Side-chain changes in a nanobody against murein peptide ligase

The site on murein peptide ligase (UDP-N-acetylmuramate:L-alanyl-gamma-D-glutamyl-meso-diaminopimelate ligase, from Gammaproteobacteria) poses a problem of mixed chemistry. Its helices present aromatic and aliphatic side chains that a binder must cover while accommodating the polar groups among them and on neighbouring loops. The binder here is a 120-residue nanobody (VHH).

Target sequence: MHIHILGICGTFMGSLAILARAKGHKVTGSDANVYPPMSTLLENQGIELIEGYDPQQLEPAPDMVIIGNAMTRGNPCVEAVLEKGLPYTSGHNVT

Starting nanobody sequence: QWQLVESGGGLVQAGGSLRLSCTASGFTGSLILMGWYRQTAGNEREWVALISIDGEIDYADSVKGRFTISRDNAKNTVYLQMNSLKPEDTAVYYCTAVEVYYDYTADVYWGQGTPVTVSS

A model of the two together, with the target as the first chain:
């Protein structure tokens, strides 16, 4: 399953990404703040990171989008998820 | 050698309460996330509640308002207070932890599981 996480570099979301990767999912994500130590940790787990919220990162569409708790309406990727009706959740059973 | 030791499971009537505990020992890195999953026969483990080392919490929708997760970082112990229990909460409850090391590697650990049975 391809899971894409918006706001992936926070402690909670980064840890969730590691859990999802350990369960065998393909994990990608983005954050406004992509830098060590969290970025190095996630990359070492085979998690692809994108800095910023350009909605083109949602193409090709992931199987599920996890929207981090700090994400708000007006974020370009959040708006794209809602507008396109992509599957999404927050901290979820698929992990 | 690491350990995750779960306790507090058992048999309880619907509407009752249980408190689960999980104590972590023998870890050399930082436990940046701890929490609980549960599993019924023939199904994959499902998320219940997670808490980060800095206190950020999230719950599965099915348990919000009934379950409370908390964490004592000094004791490396996570707790799950389960109130207003339903027969649907019957499962084996697994403690999980994410450990991070100074070299920026991580590992995920699972406890042995503690059974919870909620009778109707």
């Amino acid at each position: 399953m391809h899971i894409h996480i918006l706001g992936i570099c926070g402690t909670f979301m980064g840890s969730l990404a590691i859990l999802a990767r350990a369960k065998g999912h393909k994990v990608t994500g983005s954050d406004a703040n992509v830098y060590p130590p969290m970025s190095t940790l996630l990359e070492n787990q085979g998690i692809e990171l994108i800095e910023g919220y350009d909605p083109q990162q949602l193409e090709p569409a992931p199987d599920m989008v996890i929207i981090g708790n700090a994400m708000t309406r007006g974020n370009p990727c959040v708006e794209a998820v809602l507008e396109k009706g992509l599957p999404y959740t927050s901290g979820h059973n698929v992990t | 050698q690491w350990q995750l030791v779960e306790s507090g499971g058992g048999l309880v009537q619907a509407g009752g309460s249980l408190r689960l505990s999980c104590t972590a020992s023998g870890f050399t890195g930082s436990l940046i996330l701890m929490g609980w999953y549960r599993q019924t026969a023939g199904n994959e483990r499902e998320w219940v509640a997670l808490i980060s080392i800095d206190g950020e919490i999230d719950y599965a929708d099915s348990v919000k308002g009934r379950f409370t997760i908390s964490r004592d970082n000094a004791k490396n112990t996570v707790y799950l207070q389960m109130n207003s229990l339903k027969p649907e909460d019957t499962a084996v409850y697994y403690c999980t932890a994410v450990e991070v090391y100074y070299d920026y590697t991580a590992d995920v650990y699972w406890g042995q599981g503690t059974p919870v049975t909620v009778s109707s």

All structures and binding effects are computed rather than measured, and may be mistaken. Residues are numbered sequentially along each chain, not by an antibody scheme.

In the starting design, CDR2 gathers around target Phe12, and Leu33 of CDR1 touches target Phe12, Ser15 and Leu19. CDR3 covers target Ile18, Leu19 and Ala22 and extends to the helical stretch from Pro37 to Asn44. Each trial applies a change to the running best, initially this design.

Trial 1. The CDR2 change p.Leu50Met leaves predicted binding essentially unchanged. Methionine lies against target Phe12 and Leu19 just as leucine does, which suggests that either nonpolar side chain can cover this patch. Leu50 stays.

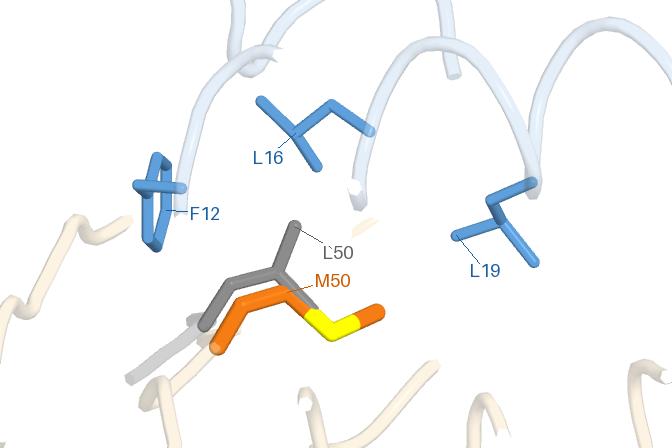
p.Leu50Met, with the old side chain in gray, the new one in orange and target Phe12, Leu16 and Leu19 in blue. Each close-up shows one of several predicted models, with close polar atoms joined by dashes; a bond that most other predictions lack is treated as absent in the text.

Trial 2. With p.Val98Ile in CDR3, the nanobody is predicted to bind more tightly and becomes the running best. Isoleucine keeps valine's contacts with target Ile18 and Leu19 and also reaches Ser15, so its extra carbon probably fills space against the helix. Elsewhere, binder Glu44 gains a salt bridge to target Lys23, while binder Ile32, Leu50 and Ser52 lose contact with target Ser15, Leu19 and Phe12, respectively.

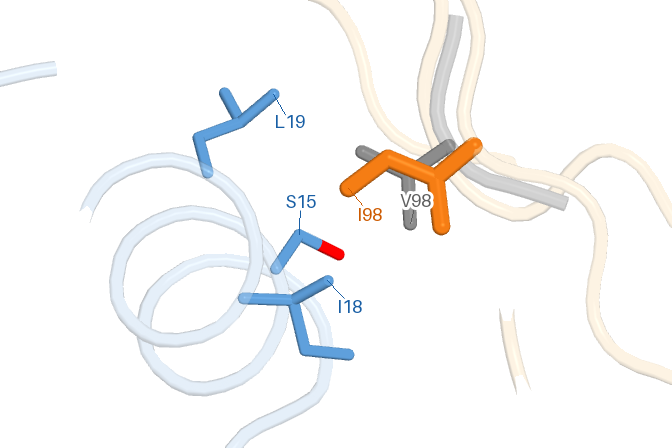
p.Val98Ile beside target Ser15, Ile18 and Leu19.

Trial 3. After p.Tyr101Gly in CDR3, predicted binding is about the same. Neither residue makes lasting contact with the target, which may be why removing a whole aromatic ring matters so little. Tyr101 is retained.

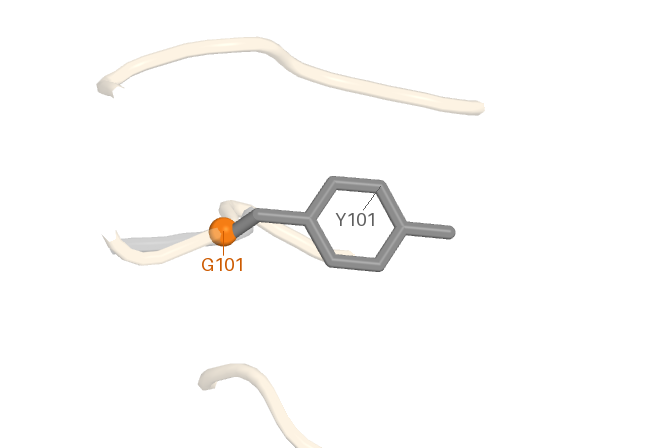
p.Tyr101Gly, with no target residue near enough to draw.

Trial 4. The CDR2 change p.Asp58Gln greatly reduces predicted binding and is dropped. Aspartate touches target Phe12 and His92, whereas the longer, neutral glutamine keeps only Phe12. In the binder framework, Tyr37 loses its hydrogen bond and packing with target Thr95, although Trp47 gains contact with target Val94.

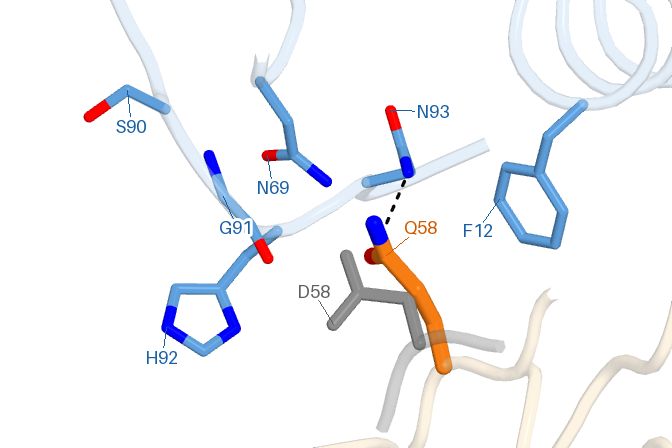
p.Asp58Gln with target Phe12, Asn69 and Ser90 to Asn93.

Trial 5. The p.Asp58Glu variant underperforms by a wide margin in silico. Glutamate stays against target Phe12 and hydrogen-bonds to Asn69 but leaves His92. The hydrogen bond from binder Tyr37 to target Thr95 disappears, as does the salt bridge from binder Glu44 to target Lys23. Negative charge alone seems insufficient, and Asp58 stays.

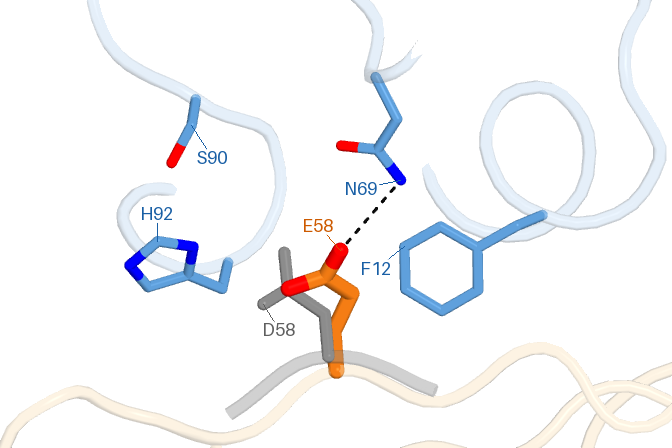
p.Asp58Glu with target Phe12, Asn69, Ser90 and His92.

Trial 6. With p.Asp58Ser, the design is predicted to bind much more weakly and is set aside. Serine preserves the contacts with target Phe12 and His92 and adds a hydrogen bond to the Gly91 backbone. However, binder Tyr37 again parts from target Thr95. The new bond apparently cannot offset that loss or the missing charge.

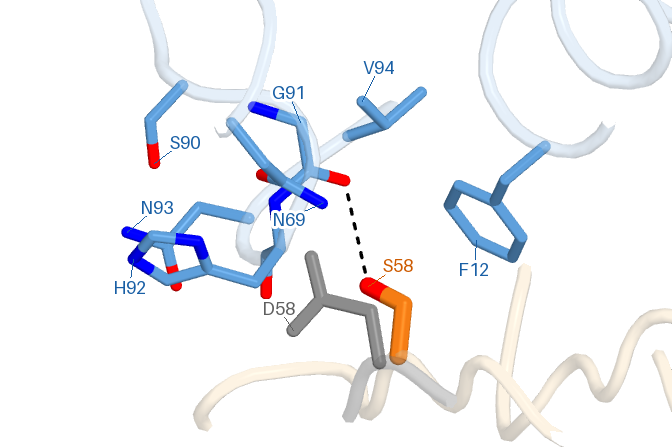
p.Asp58Ser with target Phe12, Asn69 and Ser90 to Val94.

Trial 7. In CDR3, p.Ile98Met reduces predicted binding, so Ile98 remains. Methionine still meets target Ser15, Ile18 and Leu19, but binder Ala106 loses its backbone hydrogen bond to target Gln45, and binder Val108 leaves target Ala22. A flexible, unbranched chain may support the surrounding loop less well.

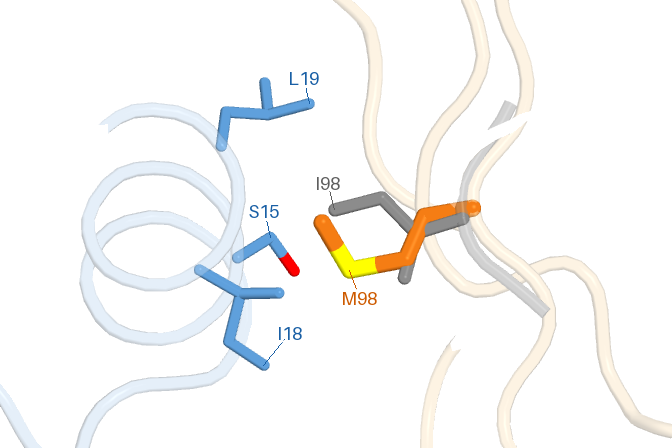
p.Ile98Met beside target Ser15, Ile18 and Leu19.

Trial 8. For p.Asp58Asn, predicted binding is sharply reduced, and the change is discarded. Asparagine keeps target Phe12 but not His92, and the binder loses both the Tyr37 hydrogen bond to target Thr95 and the Glu44 salt bridge to target Lys23. Because asparagine is close to aspartate in size, the result suggests that the charge matters.

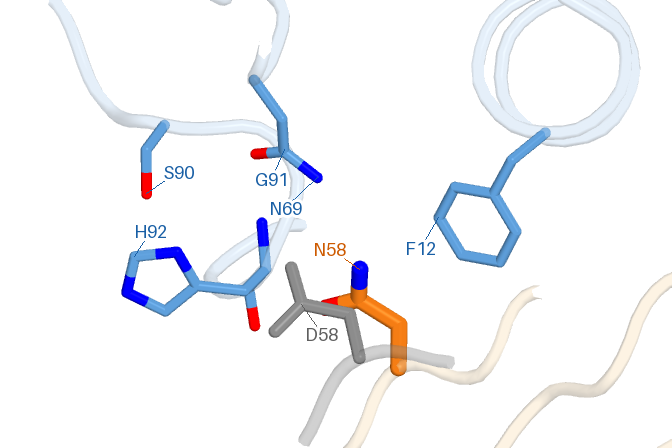
p.Asp58Asn with target Phe12, Asn69 and Ser90 to His92.

Trial 9. The p.Ile98Leu variant underperforms the running best in silico and is not kept. Leucine touches target Ser15 and Ile18 but misses Leu19, and the backbone of binder Ala106 no longer bonds to target Gln45. Since these side chains are isomers, the position of the branch probably determines the fit.

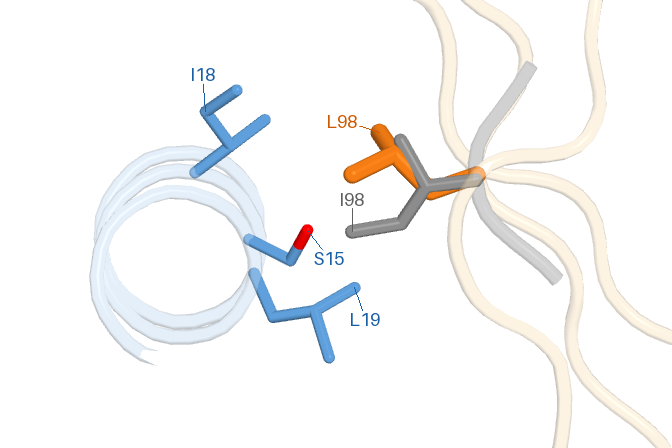
p.Ile98Leu beside target Ser15, Ile18 and Leu19.

Trial 10. With p.Ile98Ser, predicted binding is far weaker, and isoleucine is retained. The variant cannot be placed reliably on the target, so its contacts cannot be compared. A small hydroxyl-bearing side chain would plausibly be a poor cover for target Ile18 and Leu19.

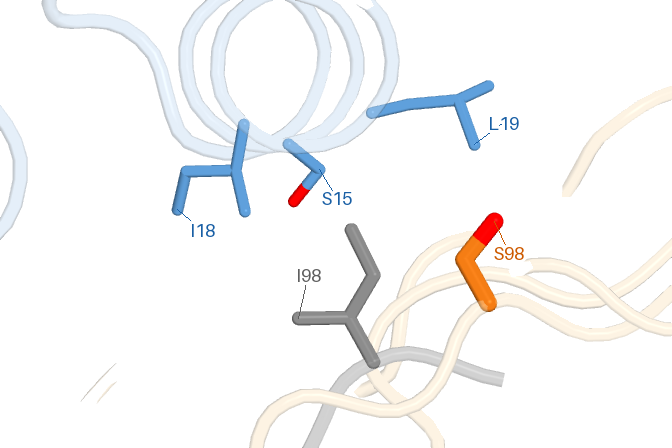
p.Ile98Ser with target Ser15, Ile18 and Leu19.

Trial 11. The CDR3 change p.Asp107Thr improves predicted binding and joins Ile98 in the running best. Neither side chain engages the target consistently, so contacts do not explain the gain. Removing a charge or adding a beta-branched residue might help position the adjacent binder residues Ala106 and Val108, but this is conjecture.

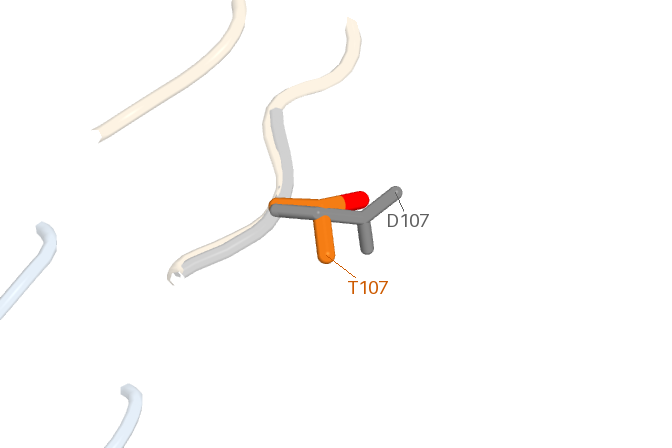
p.Asp107Thr, with no target residue within drawing range.

Trial 12. In CDR2, p.Ser52Asp makes no appreciable difference to predicted binding. Serine touches target Phe12 in the current running best, and aspartate adds contact with Thr11 and a hydrogen bond to the Phe12 backbone. The cost of stripping water from a carboxylate may cancel these gains. Ser52 stays.

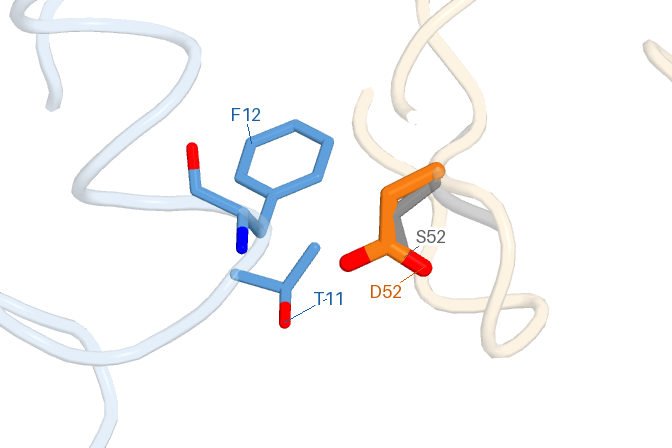
p.Ser52Asp beside target Thr11 and Phe12.

Trial 13. Repeated alongside Thr107, p.Tyr101Gly performs on a par with the running best in silico and is not adopted. As before, neither tyrosine nor glycine at this CDR3 position has a persistent partner on the target.

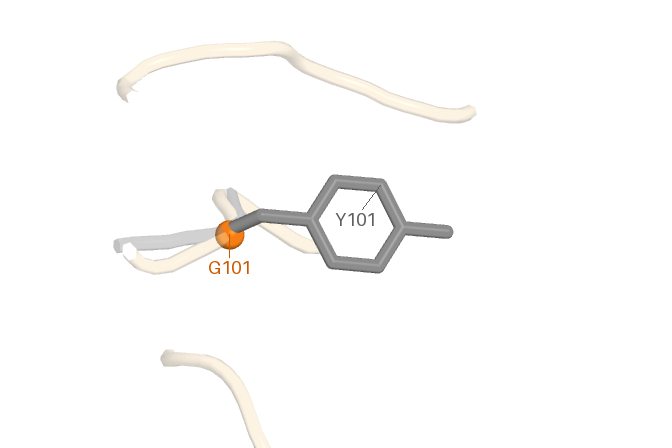
p.Tyr101Gly, with no target residue close enough to show.

Trial 14. With p.Leu33Val in CDR1, the nanobody is predicted to bind far more weakly. Leucine spans target Phe12, Ser15 and Leu19, while valine reaches only Ser15, and binder Ala106 also loses contact with target Gln45. Valine appears too short to bridge the nonpolar side chains, and Leu33 is kept.

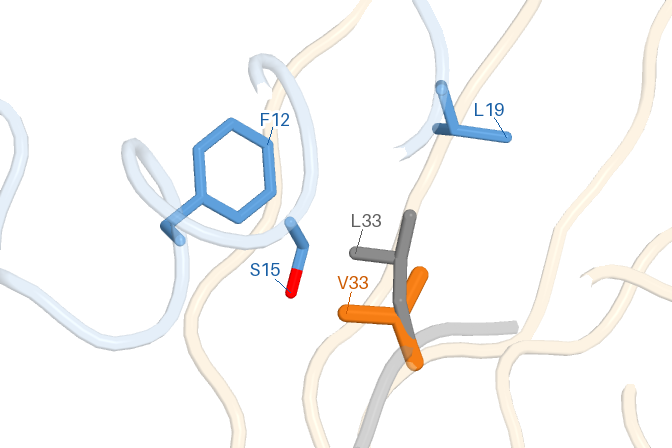
p.Leu33Val beside target Phe12, Ser15 and Leu19.

Trial 15. After p.Ser30Pro in CDR1, predicted binding is effectively unchanged, and Ser30 stays. Neither residue holds a stable contact with the target, and the loop seems to tolerate proline's restricted backbone here.

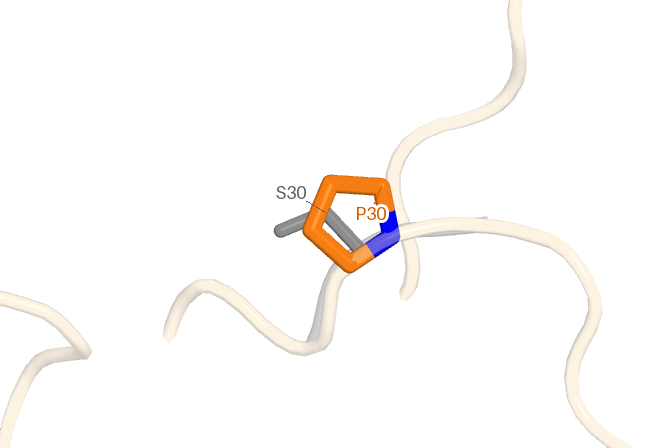
p.Ser30Pro, with no target residue near enough to appear.

Trial 16. Retested with Thr107 present, p.Ile98Met underperforms markedly in silico and is dropped. Contacts with target Ser15, Ile18 and Leu19 persist, and binder Asp58 gains packing and a hydrogen bond with target His92. Yet binder Ala106 and Val108 separate from target Gln45 and Ala22, respectively, again suggesting that methionine unsettles CDR3.

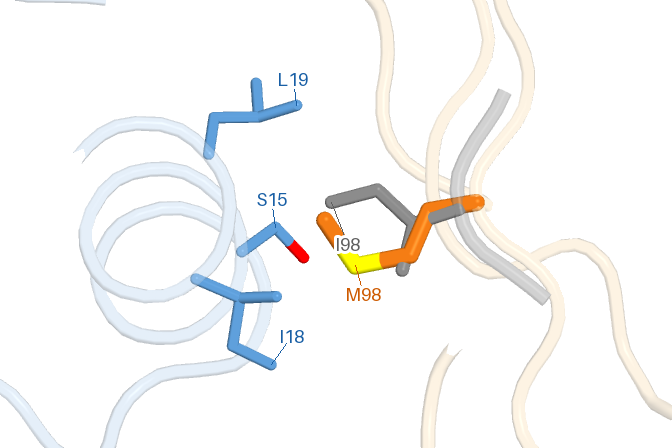
p.Ile98Met with target Ser15, Ile18 and Leu19.

Trial 17. On the same background, p.Ile98Leu reduces predicted binding, and Ile98 is retained. Leucine once more misses target Leu19, while binder Ala106 loses target Gln45 and binder Val108 loses target Ala22. This supports the inference that position 98 depends on shape as well as hydrophobicity.

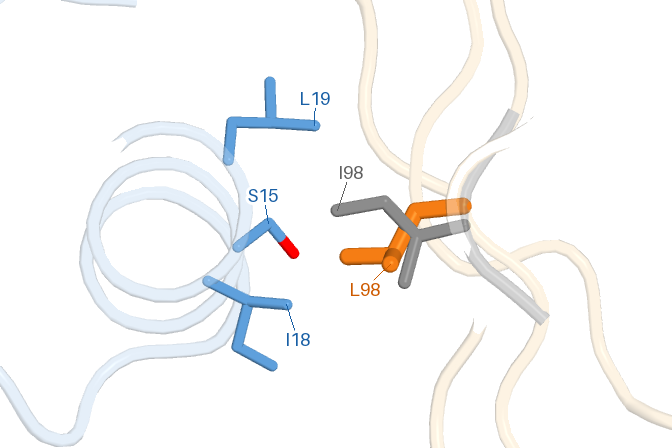
p.Ile98Leu with target Ser15, Ile18 and Leu19.

Trial 18. The CDR1 variant p.Leu33Ile is predicted to bind more weakly and is set aside. Isoleucine keeps target Phe12 and Ser15 but gives up Leu19. The penalty is smaller than for valine, which also loses Phe12, consistent with a need to span both nonpolar residues.

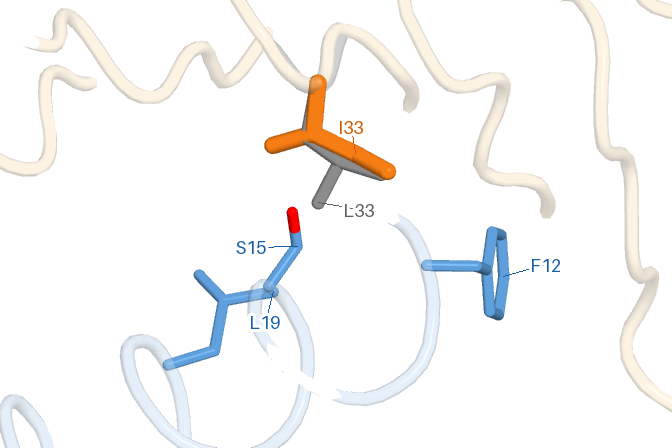
p.Leu33Ile beside target Phe12, Ser15 and Leu19.

Trial 19. With p.Asp58His in CDR2, predicted binding is greatly reduced, so Asp58 remains. Histidine keeps the contact with target Phe12 and adds a hydrogen bond to Asn69. However, binder Tyr37 loses its bond and packing with target Thr95, and binder Glu44 loses its salt bridge to target Lys23. The bulkier ring may shift how the framework sits.

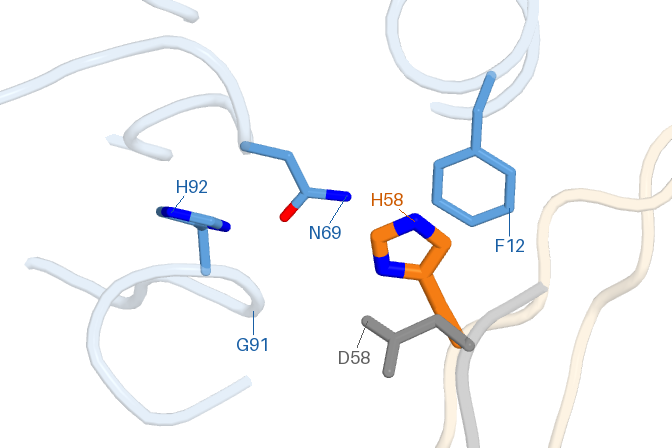
p.Asp58His with target Phe12, Asn69, Gly91 and His92.

The best design overall is p.Val98Ile/p.Asp107Thr. It is predicted to bind much more tightly than the starting nanobody, and its interface is modelled with confidence.

Final nanobody sequence: QWQLVESGGGLVQAGGSLRLSCTASGFTGSLILMGWYRQTAGNEREWVALISIDGEIDYADSVKGRFTISRDNAKNTVYLQMNSLKPEDTAVYYCTAIEVYYDYTATVYWGQGTPVTVSS

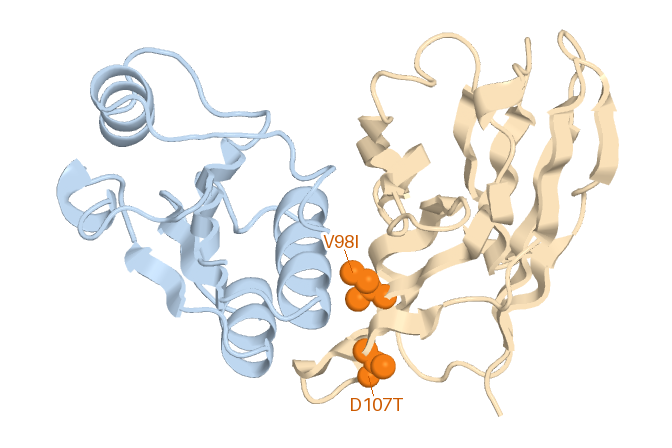
The final complex, with the target in pale blue, the binder in pale orange and the side chains changed by p.Val98Ile/p.Asp107Thr as orange spheres.

For this target, the predictions favor closely fitted aliphatic side chains against the helical face formed by Phe12, Ser15, Ile18 and Leu19. Leucine suits binder position 33 and isoleucine suits position 98, and exchanging either for its isomer loses target Leu19. At binder position 58 they favor aspartate, apparently for both its short reach and its charge. Every replacement tried there also breaks the hydrogen bond from binder Tyr37 to target Thr95. Threonine is favored over aspartate at binder position 107, despite having no persistent target contact.

Around this core, the modelled interface includes binder Trp47 against target Phe12, Leu16, Gly91 and His92, binder Tyr104 against target Pro37 and Thr40, and binder Glu44 paired with target Lys23, although no trial changes these residues. The changes tried at binder positions 30, 50, 52 and 101 are tolerated without predicted benefit. The predictions argue against shortening Leu33, placing serine or methionine at position 98, or giving up Asp58 for a new local hydrogen bond.